The target was a bacterial DUF503 domain-containing protein.

Target sequence: MAKMVILIGKIRVRLPYVHSLKEKRKTVKTLTARIIRHHGASVREVGAQELLQMMEIGFSLTTLSEMEARDMVYRIEQTIWNTIESEGELIKYETQCILPKVREN

Starting minibinder: MVIENLTRKRVEVRVSFDGKEVELKSYKKALEFLKELLKSKEAEKLSERSRKFIENLVKDPPAEEDDSNYPRLAAMYALHFLKKQAGFKVEKL

All structures and binding outcomes here were computed, and none was measured.

## Mutant 1: Glu4

With aspartate in place of Glu4, on the binder's first strand, predicted binding fell far below that of the starting sequence. Glutamate had sat near a like charge, target Glu66, but also rested against target Cys97 and paired with its backbone. The shorter aspartate hydrogen-bonded to target Gln96 instead, and the backbone bonds to target Cys97 and Leu99 each slipped back by a binder residue. That change of register probably explained the loss.

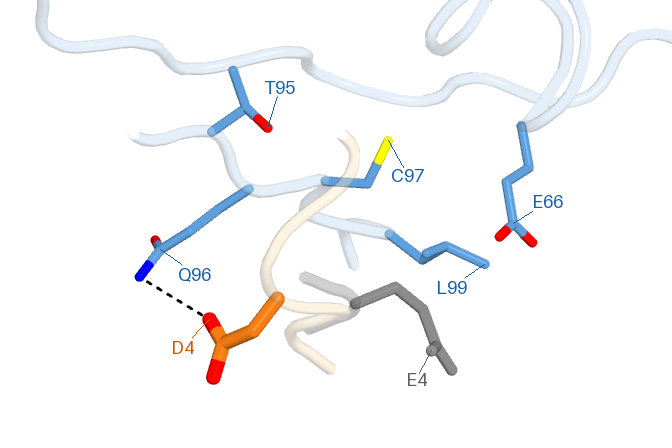
Aspartate (orange) in place of binder Glu4 (gray), with target residues including Glu66, Gln96 and Cys97 in blue. Throughout, dashed lines are the polar contacts of just the one model drawn; the text counts only contacts that most of the models share.

## Mutant 2: Ile3

With valine in place of Ile3, binding was expected to hold about steady. Both branched side chains lay against target Gln96, so isoleucine's extra carbon seemed dispensable on this strand. The starting design remained the parent sequence, the best so far and the basis for the next mutant.

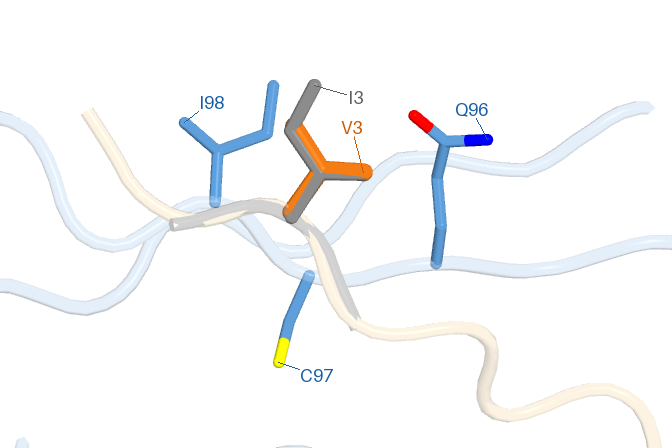
Valine in place of binder Ile3, with target Gln96, Cys97 and Ile98.

## Mutant 3: Met76

What isoleucine in place of Met76 did to predicted binding was essentially nothing. From the binder's fourth helix, either residue leaned on target Trp81, suggesting that this broad aromatic ring accepted different hydrophobic shapes. The mutation was not kept.

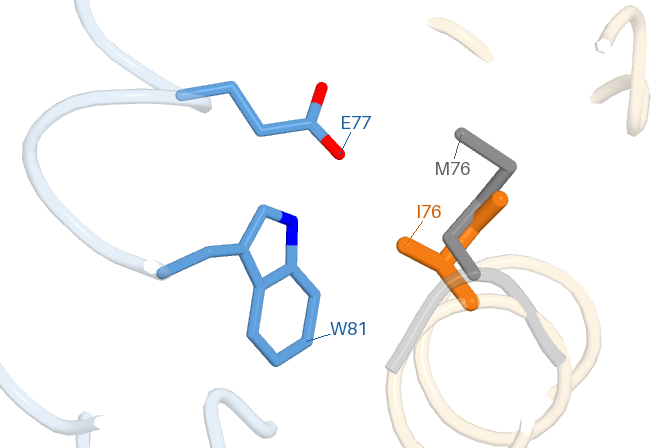
Isoleucine in place of binder Met76, with target Glu77 and Trp81.

## Mutant 4: Phe53 and Val90

For alanine in place of Phe53 together with leucine in place of Val90, computed affinity went down. The phenylalanine, on the third helix, had lain against target Glu89, a contact the small alanine did not sustain. Binder position 90, on the fourth strand, had no lasting contact either way. Losing the ring was the likelier cause, although neither mutation was tried alone. Both were dropped.

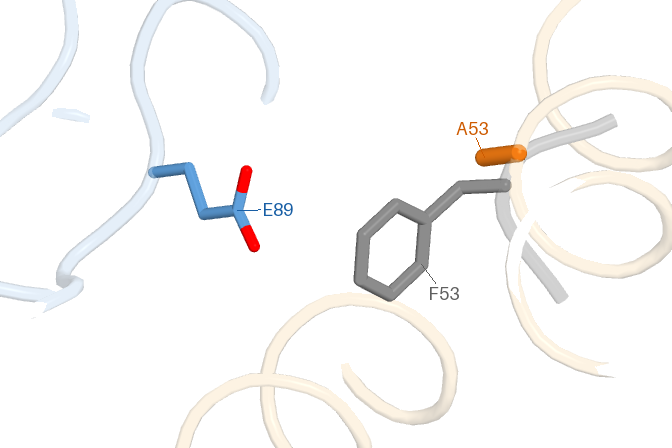
Alanine in place of binder Phe53, with target Glu89.

## Mutant 5: Arg72 and Met76

Lysine in place of Arg72 and asparagine in place of Met76 sharply reduced predicted affinity. In the parent sequence, these fourth-helix residues had supplied a salt bridge to target Glu77 and a nonpolar partner for target Trp81, respectively. The mutant could not be placed reliably on the target, so its contacts were unknown. A short, polar asparagine plausibly suited the tryptophan poorly, but either mutation could have contributed. The parent sequence stood.

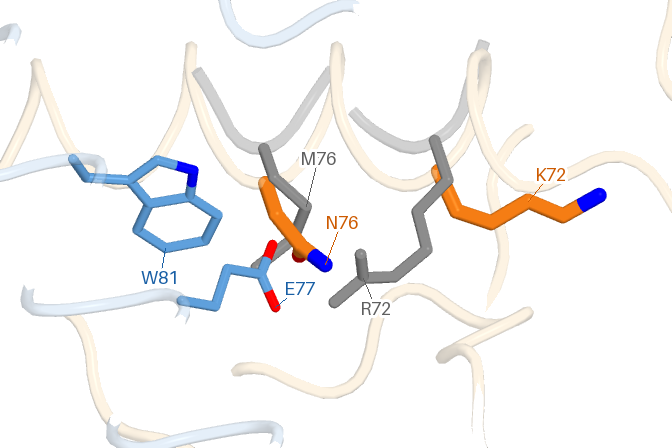
Lysine and asparagine in place of binder Arg72 and Met76, with target Glu77 and Trp81.

## Mutant 6: Arg49

Next came asparagine in place of Arg49, and modelled binding was diminished by it. Arginine had reached from the third helix to two target loops, resting on Tyr17 and forming a salt bridge with Glu87. Asparagine only grazed target Ser86, apparently lacking the length and charge for this site. Arginine stayed.

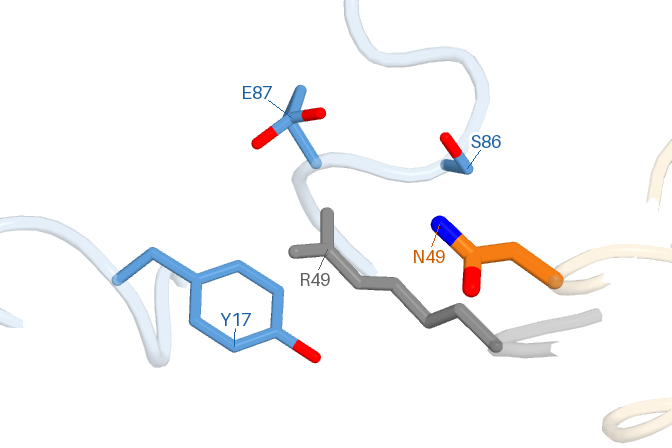
Asparagine in place of binder Arg49, with target Tyr17, Ser86 and Glu87.

## Mutant 7: Phe81 and Glu91

The mutant with tryptophan in place of Phe81 and alanine in place of Glu91 greatly underperformed the parent sequence in predicted binding. Phenylalanine, on the fourth helix, had touched target Ser86, whereas tryptophan found no stable partner. The binder shifted, and its Arg49 lost the salt bridge to target Glu87. The larger ring may have fitted poorly, though an indirect effect from position 91, on the fourth strand and without persistent target contacts, could not be excluded. Neither mutation was kept.

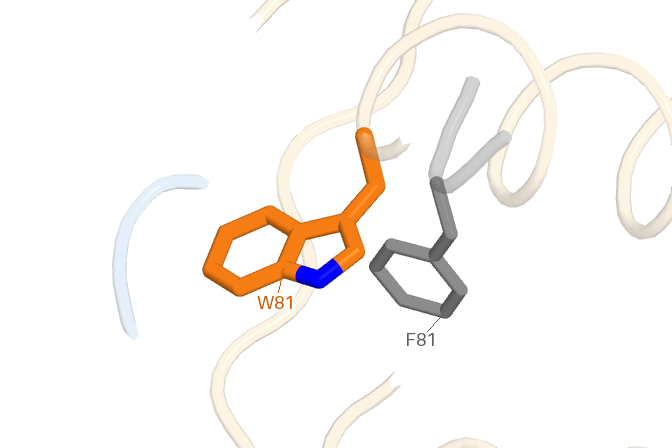
Tryptophan in place of binder Phe81, with the old binder laid onto the new pose and no target residue near enough to draw.

## Mutant 8: His80

With isoleucine in place of His80, predicted binding was reduced. Both residues met target Trp81 from the fourth helix, and binder Tyr77 even gained a hydrogen bond to the backbone of target Ser86. The contacts therefore did not explain the decline. Histidine was retained.

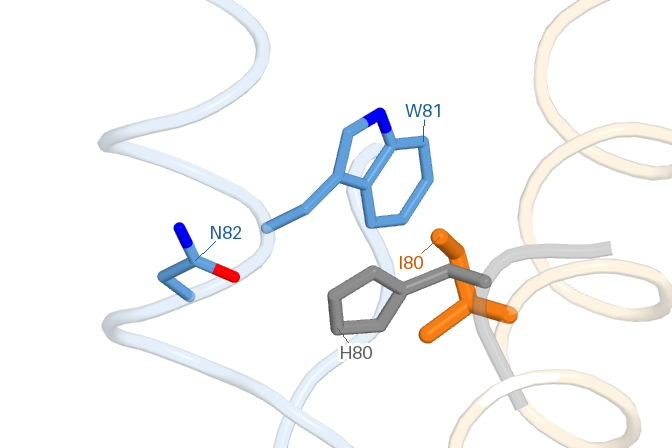
Isoleucine in place of binder His80, with target Trp81 and Asn82.

## Mutant 9: Leu6 and Arg49

What serine in place of Leu6 and glutamine in place of Arg49 did to computed binding was weaken it. From a binder loop, leucine had nestled between a target helix (Ala69, Arg70, Val73) and a target strand (Thr95 to Cys97). Serine kept the backbone pairing with Thr95 and added hydrogen bonds, but gave up that packing.

Glutamine still reached target Tyr17 and made new hydrogen bonds, yet could not form the salt bridge to target Glu87. The added bonds seemingly did not repay the combined losses, and both mutations were discarded.

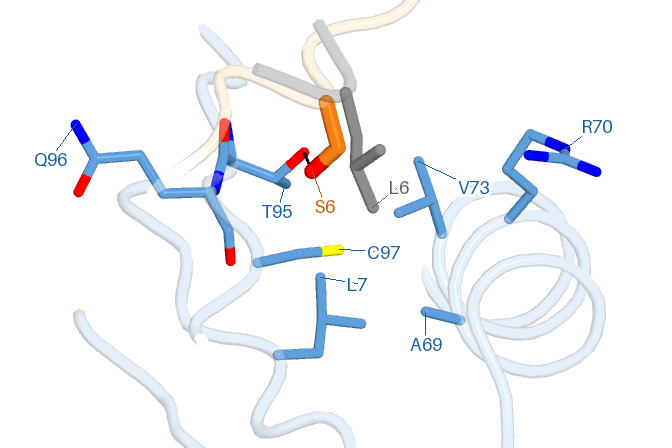
Serine in place of binder Leu6, with target residues including Ala69, Val73 and Thr95.

## Mutant 10: Arg72

For lysine in place of Arg72, this time alone, predicted affinity went down. The salt bridge to target Glu77 survived, so positive charge alone appeared insufficient. Arginine's flat guanidinium group may have met the carboxylate with better geometry, though the contacts did not establish this. The drop was smaller than in mutant 5, suggesting that asparagine had added to the damage there. The parent sequence was unchanged.

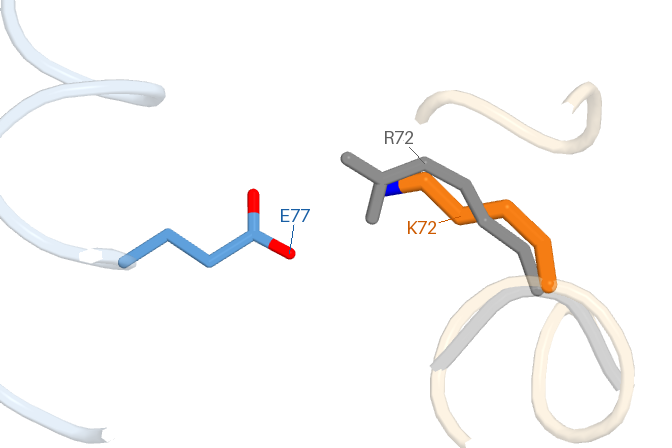
Lysine in place of binder Arg72, with target Glu77.

## Mutant 11: Val2

Alanine in place of Val2 was roughly neutral for predicted affinity. This first-strand position stopped packing against target Leu99 but still paired with its backbone. The main chain seemed to matter more here than the side chain. Alanine was not carried forward.

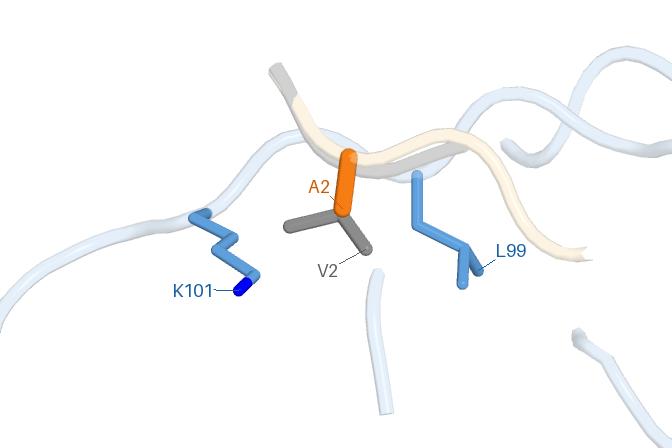
Alanine in place of binder Val2, with target Leu99 and Lys101.

## Mutant 12: Thr7 and Lys84

Here the mutations were valine in place of Thr7 and leucine in place of Lys84, and modelled binding was greatly diminished. Threonine, in the loop after the first strand, had touched target Glu94 and bonded to target Thr95 through both backbone and hydroxyl. Valine, similar in shape but without the hydroxyl, lay against target Val73 and Tyr93 instead. Binder Val2 and Leu6 also lost their backbone pairing with the target.

On the fourth helix, lysine had merely brushed target Asn82, while leucine rested on target Glu85. The loosened strand pairing pointed toward valine as the cause, without isolating it. Neither mutation was kept.

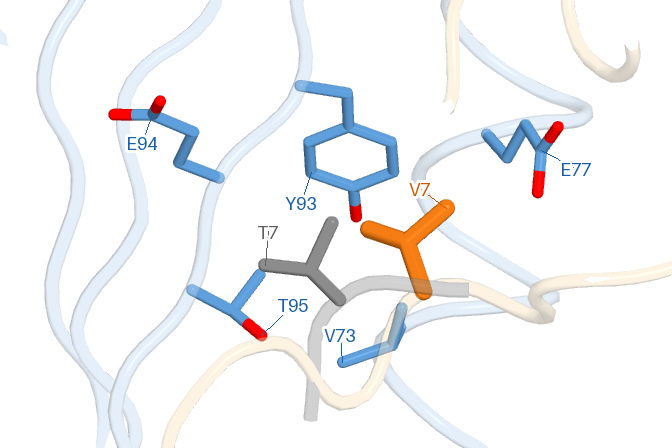
Valine in place of binder Thr7, with target residues including Val73, Tyr93, Glu94 and Thr95.

## Mutant 13: Glu4 and Ser47

The mutant with leucine in place of Glu4 and lysine in place of Ser47 outperformed the parent sequence in predicted binding. Leucine preserved the packing and backbone bond with target Cys97 that aspartate had lost. It also settled against target Glu66, presumably without glutamate's repulsion.

In a binder loop, serine had made no lasting contact, and lysine only skimmed target Glu85 and Ser86, though its charge may have suited that acidic region. The credit could not be divided, and both mutations entered the new parent sequence.

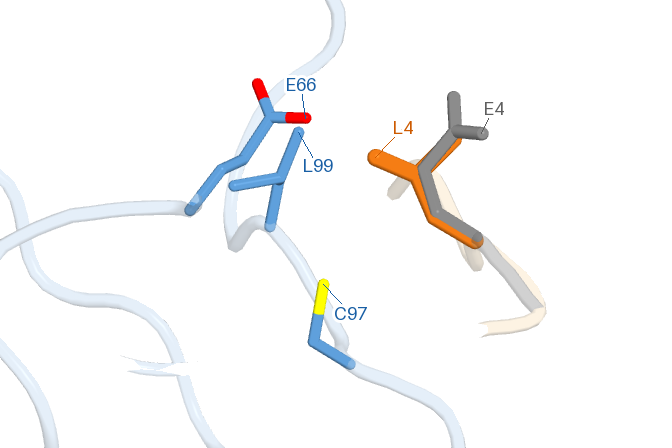
Leucine in place of binder Glu4, with target Glu66, Cys97 and Leu99.

## Mutant 14: Leu73 and Met76

With valine in place of Leu73 and lysine in place of Met76, binding was expected to be far weaker. Leucine had pressed from the fourth helix onto the target strand from Leu90 to Tyr93, and methionine onto target Trp81. No trustworthy arrangement of the complex emerged. Shortening one hydrophobic side chain while putting a charge on its neighbor probably spoiled this patch, and the pair was rejected.

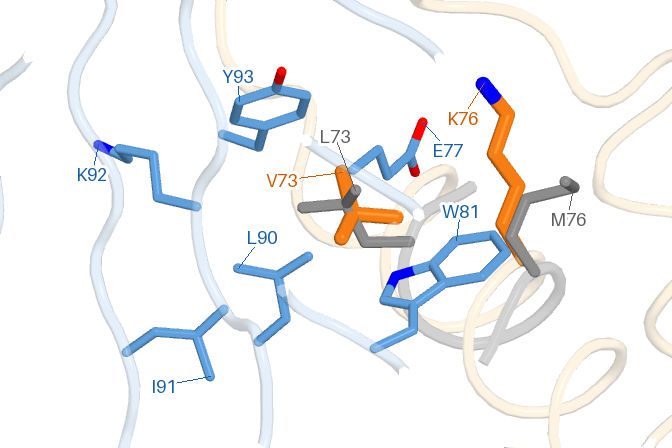
Valine and lysine in place of binder Leu73 and Met76, with target Glu77, Trp81 and Leu90 to Tyr93.

## Mutant 15: Asn69

What tryptophan in place of Asn69 did to predicted binding was reduce it steeply. Asparagine, on the fourth helix, had hydrogen-bonded to the backbone of target Tyr93. Tryptophan lost that bond and scarcely reached target Ile91, while binder Thr7 stopped packing against target Glu94. A compact amide apparently suited this stretch of backbone much better than a bulky ring, and asparagine stayed.

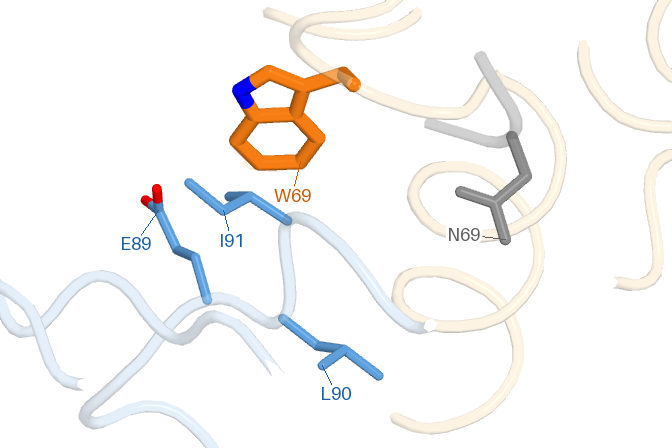
Tryptophan in place of binder Asn69, with the old binder laid onto the new pose beside target Glu89, Leu90 and Ile91.

## Mutant 16: Tyr77

For glutamine in place of Tyr77, computed affinity went up. Tyrosine, on the fourth helix, had spread across target Trp81, Ile84, Glu85, Gly88 and Glu89, bonding to the backbones of Glu85 and Gly88. Glutamine kept those bonds and the Trp81 contact, and added a bond to the backbone of target Leu90.

Its amide, able to both donate and accept hydrogen bonds, probably matched this loop and strand well enough to outweigh the lost ring packing. The gain came even though binder Tyr70 let go of target Glu89. The mutation was kept.

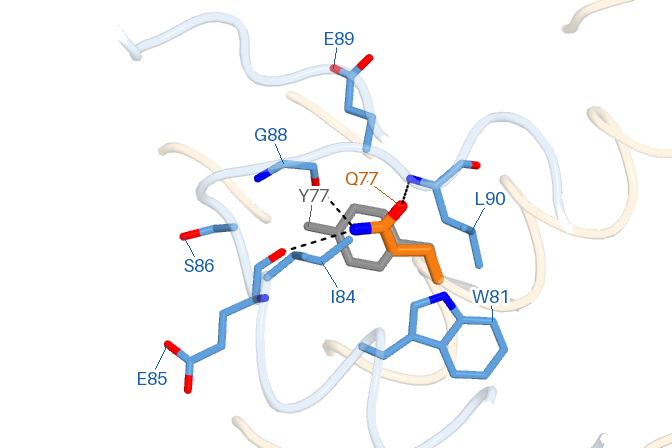
Glutamine in place of binder Tyr77, with target residues including Trp81, Glu85, Gly88 and Leu90.

## What the predictions favored

The best design carried leucine in place of Glu4, lysine in place of Ser47 and glutamine in place of Tyr77. Its predicted binding was far better than that of the starting sequence.

Final sequence: MVILNLTRKRVEVRVSFDGKEVELKSYKKALEFLKELLKSKEAEKLKERSRKFIENLVKDPPAEEDDSNYPRLAAMQALHFLKKQAGFKVEKL

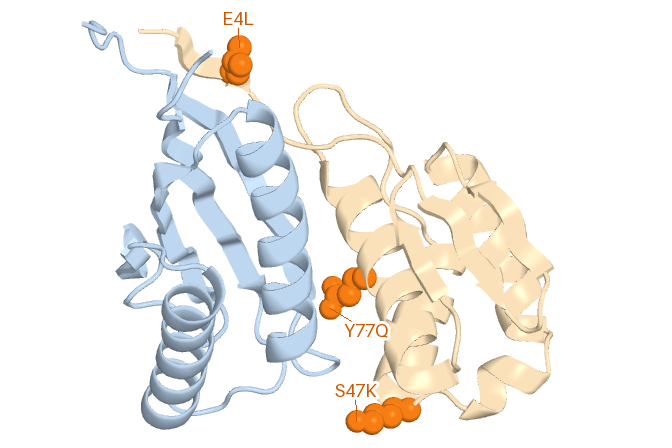
The final complex, with the target pale blue, the binder pale orange and side chains that differ from the start as orange spheres.

The predictions favored a binder whose first strand and following loop stayed paired with the target backbone at Thr95, Cys97 and Leu99. Binder positions 2 and 3 tolerated smaller side chains. The best arrangement had an uncharged leucine at 4 beside target Glu66, a space-filling leucine at 6 and a hydroxyl at 7, although those preferences came largely from paired mutations.

On the binder's fourth helix, they favored amides at 69 and 77 for bonding to target backbone, arginine at 72 for target Glu77, and histidine at 80. Methionine or isoleucine served at 76, against target Trp81. On the third helix, Arg49 supplied reach and charge for target Tyr17 and Glu87. Paired mutations also suggested keeping binder Phe53, Leu73 and Phe81.

The changes to avoid, by these predictions, were those that shifted the strand pairing, put tryptophan at binder position 69 or replaced either interface arginine. Less certainly, they also argued against polar residues at 76, extra bulk at 81 and trading the hydrophobic packing at 6 for hydrogen bonds.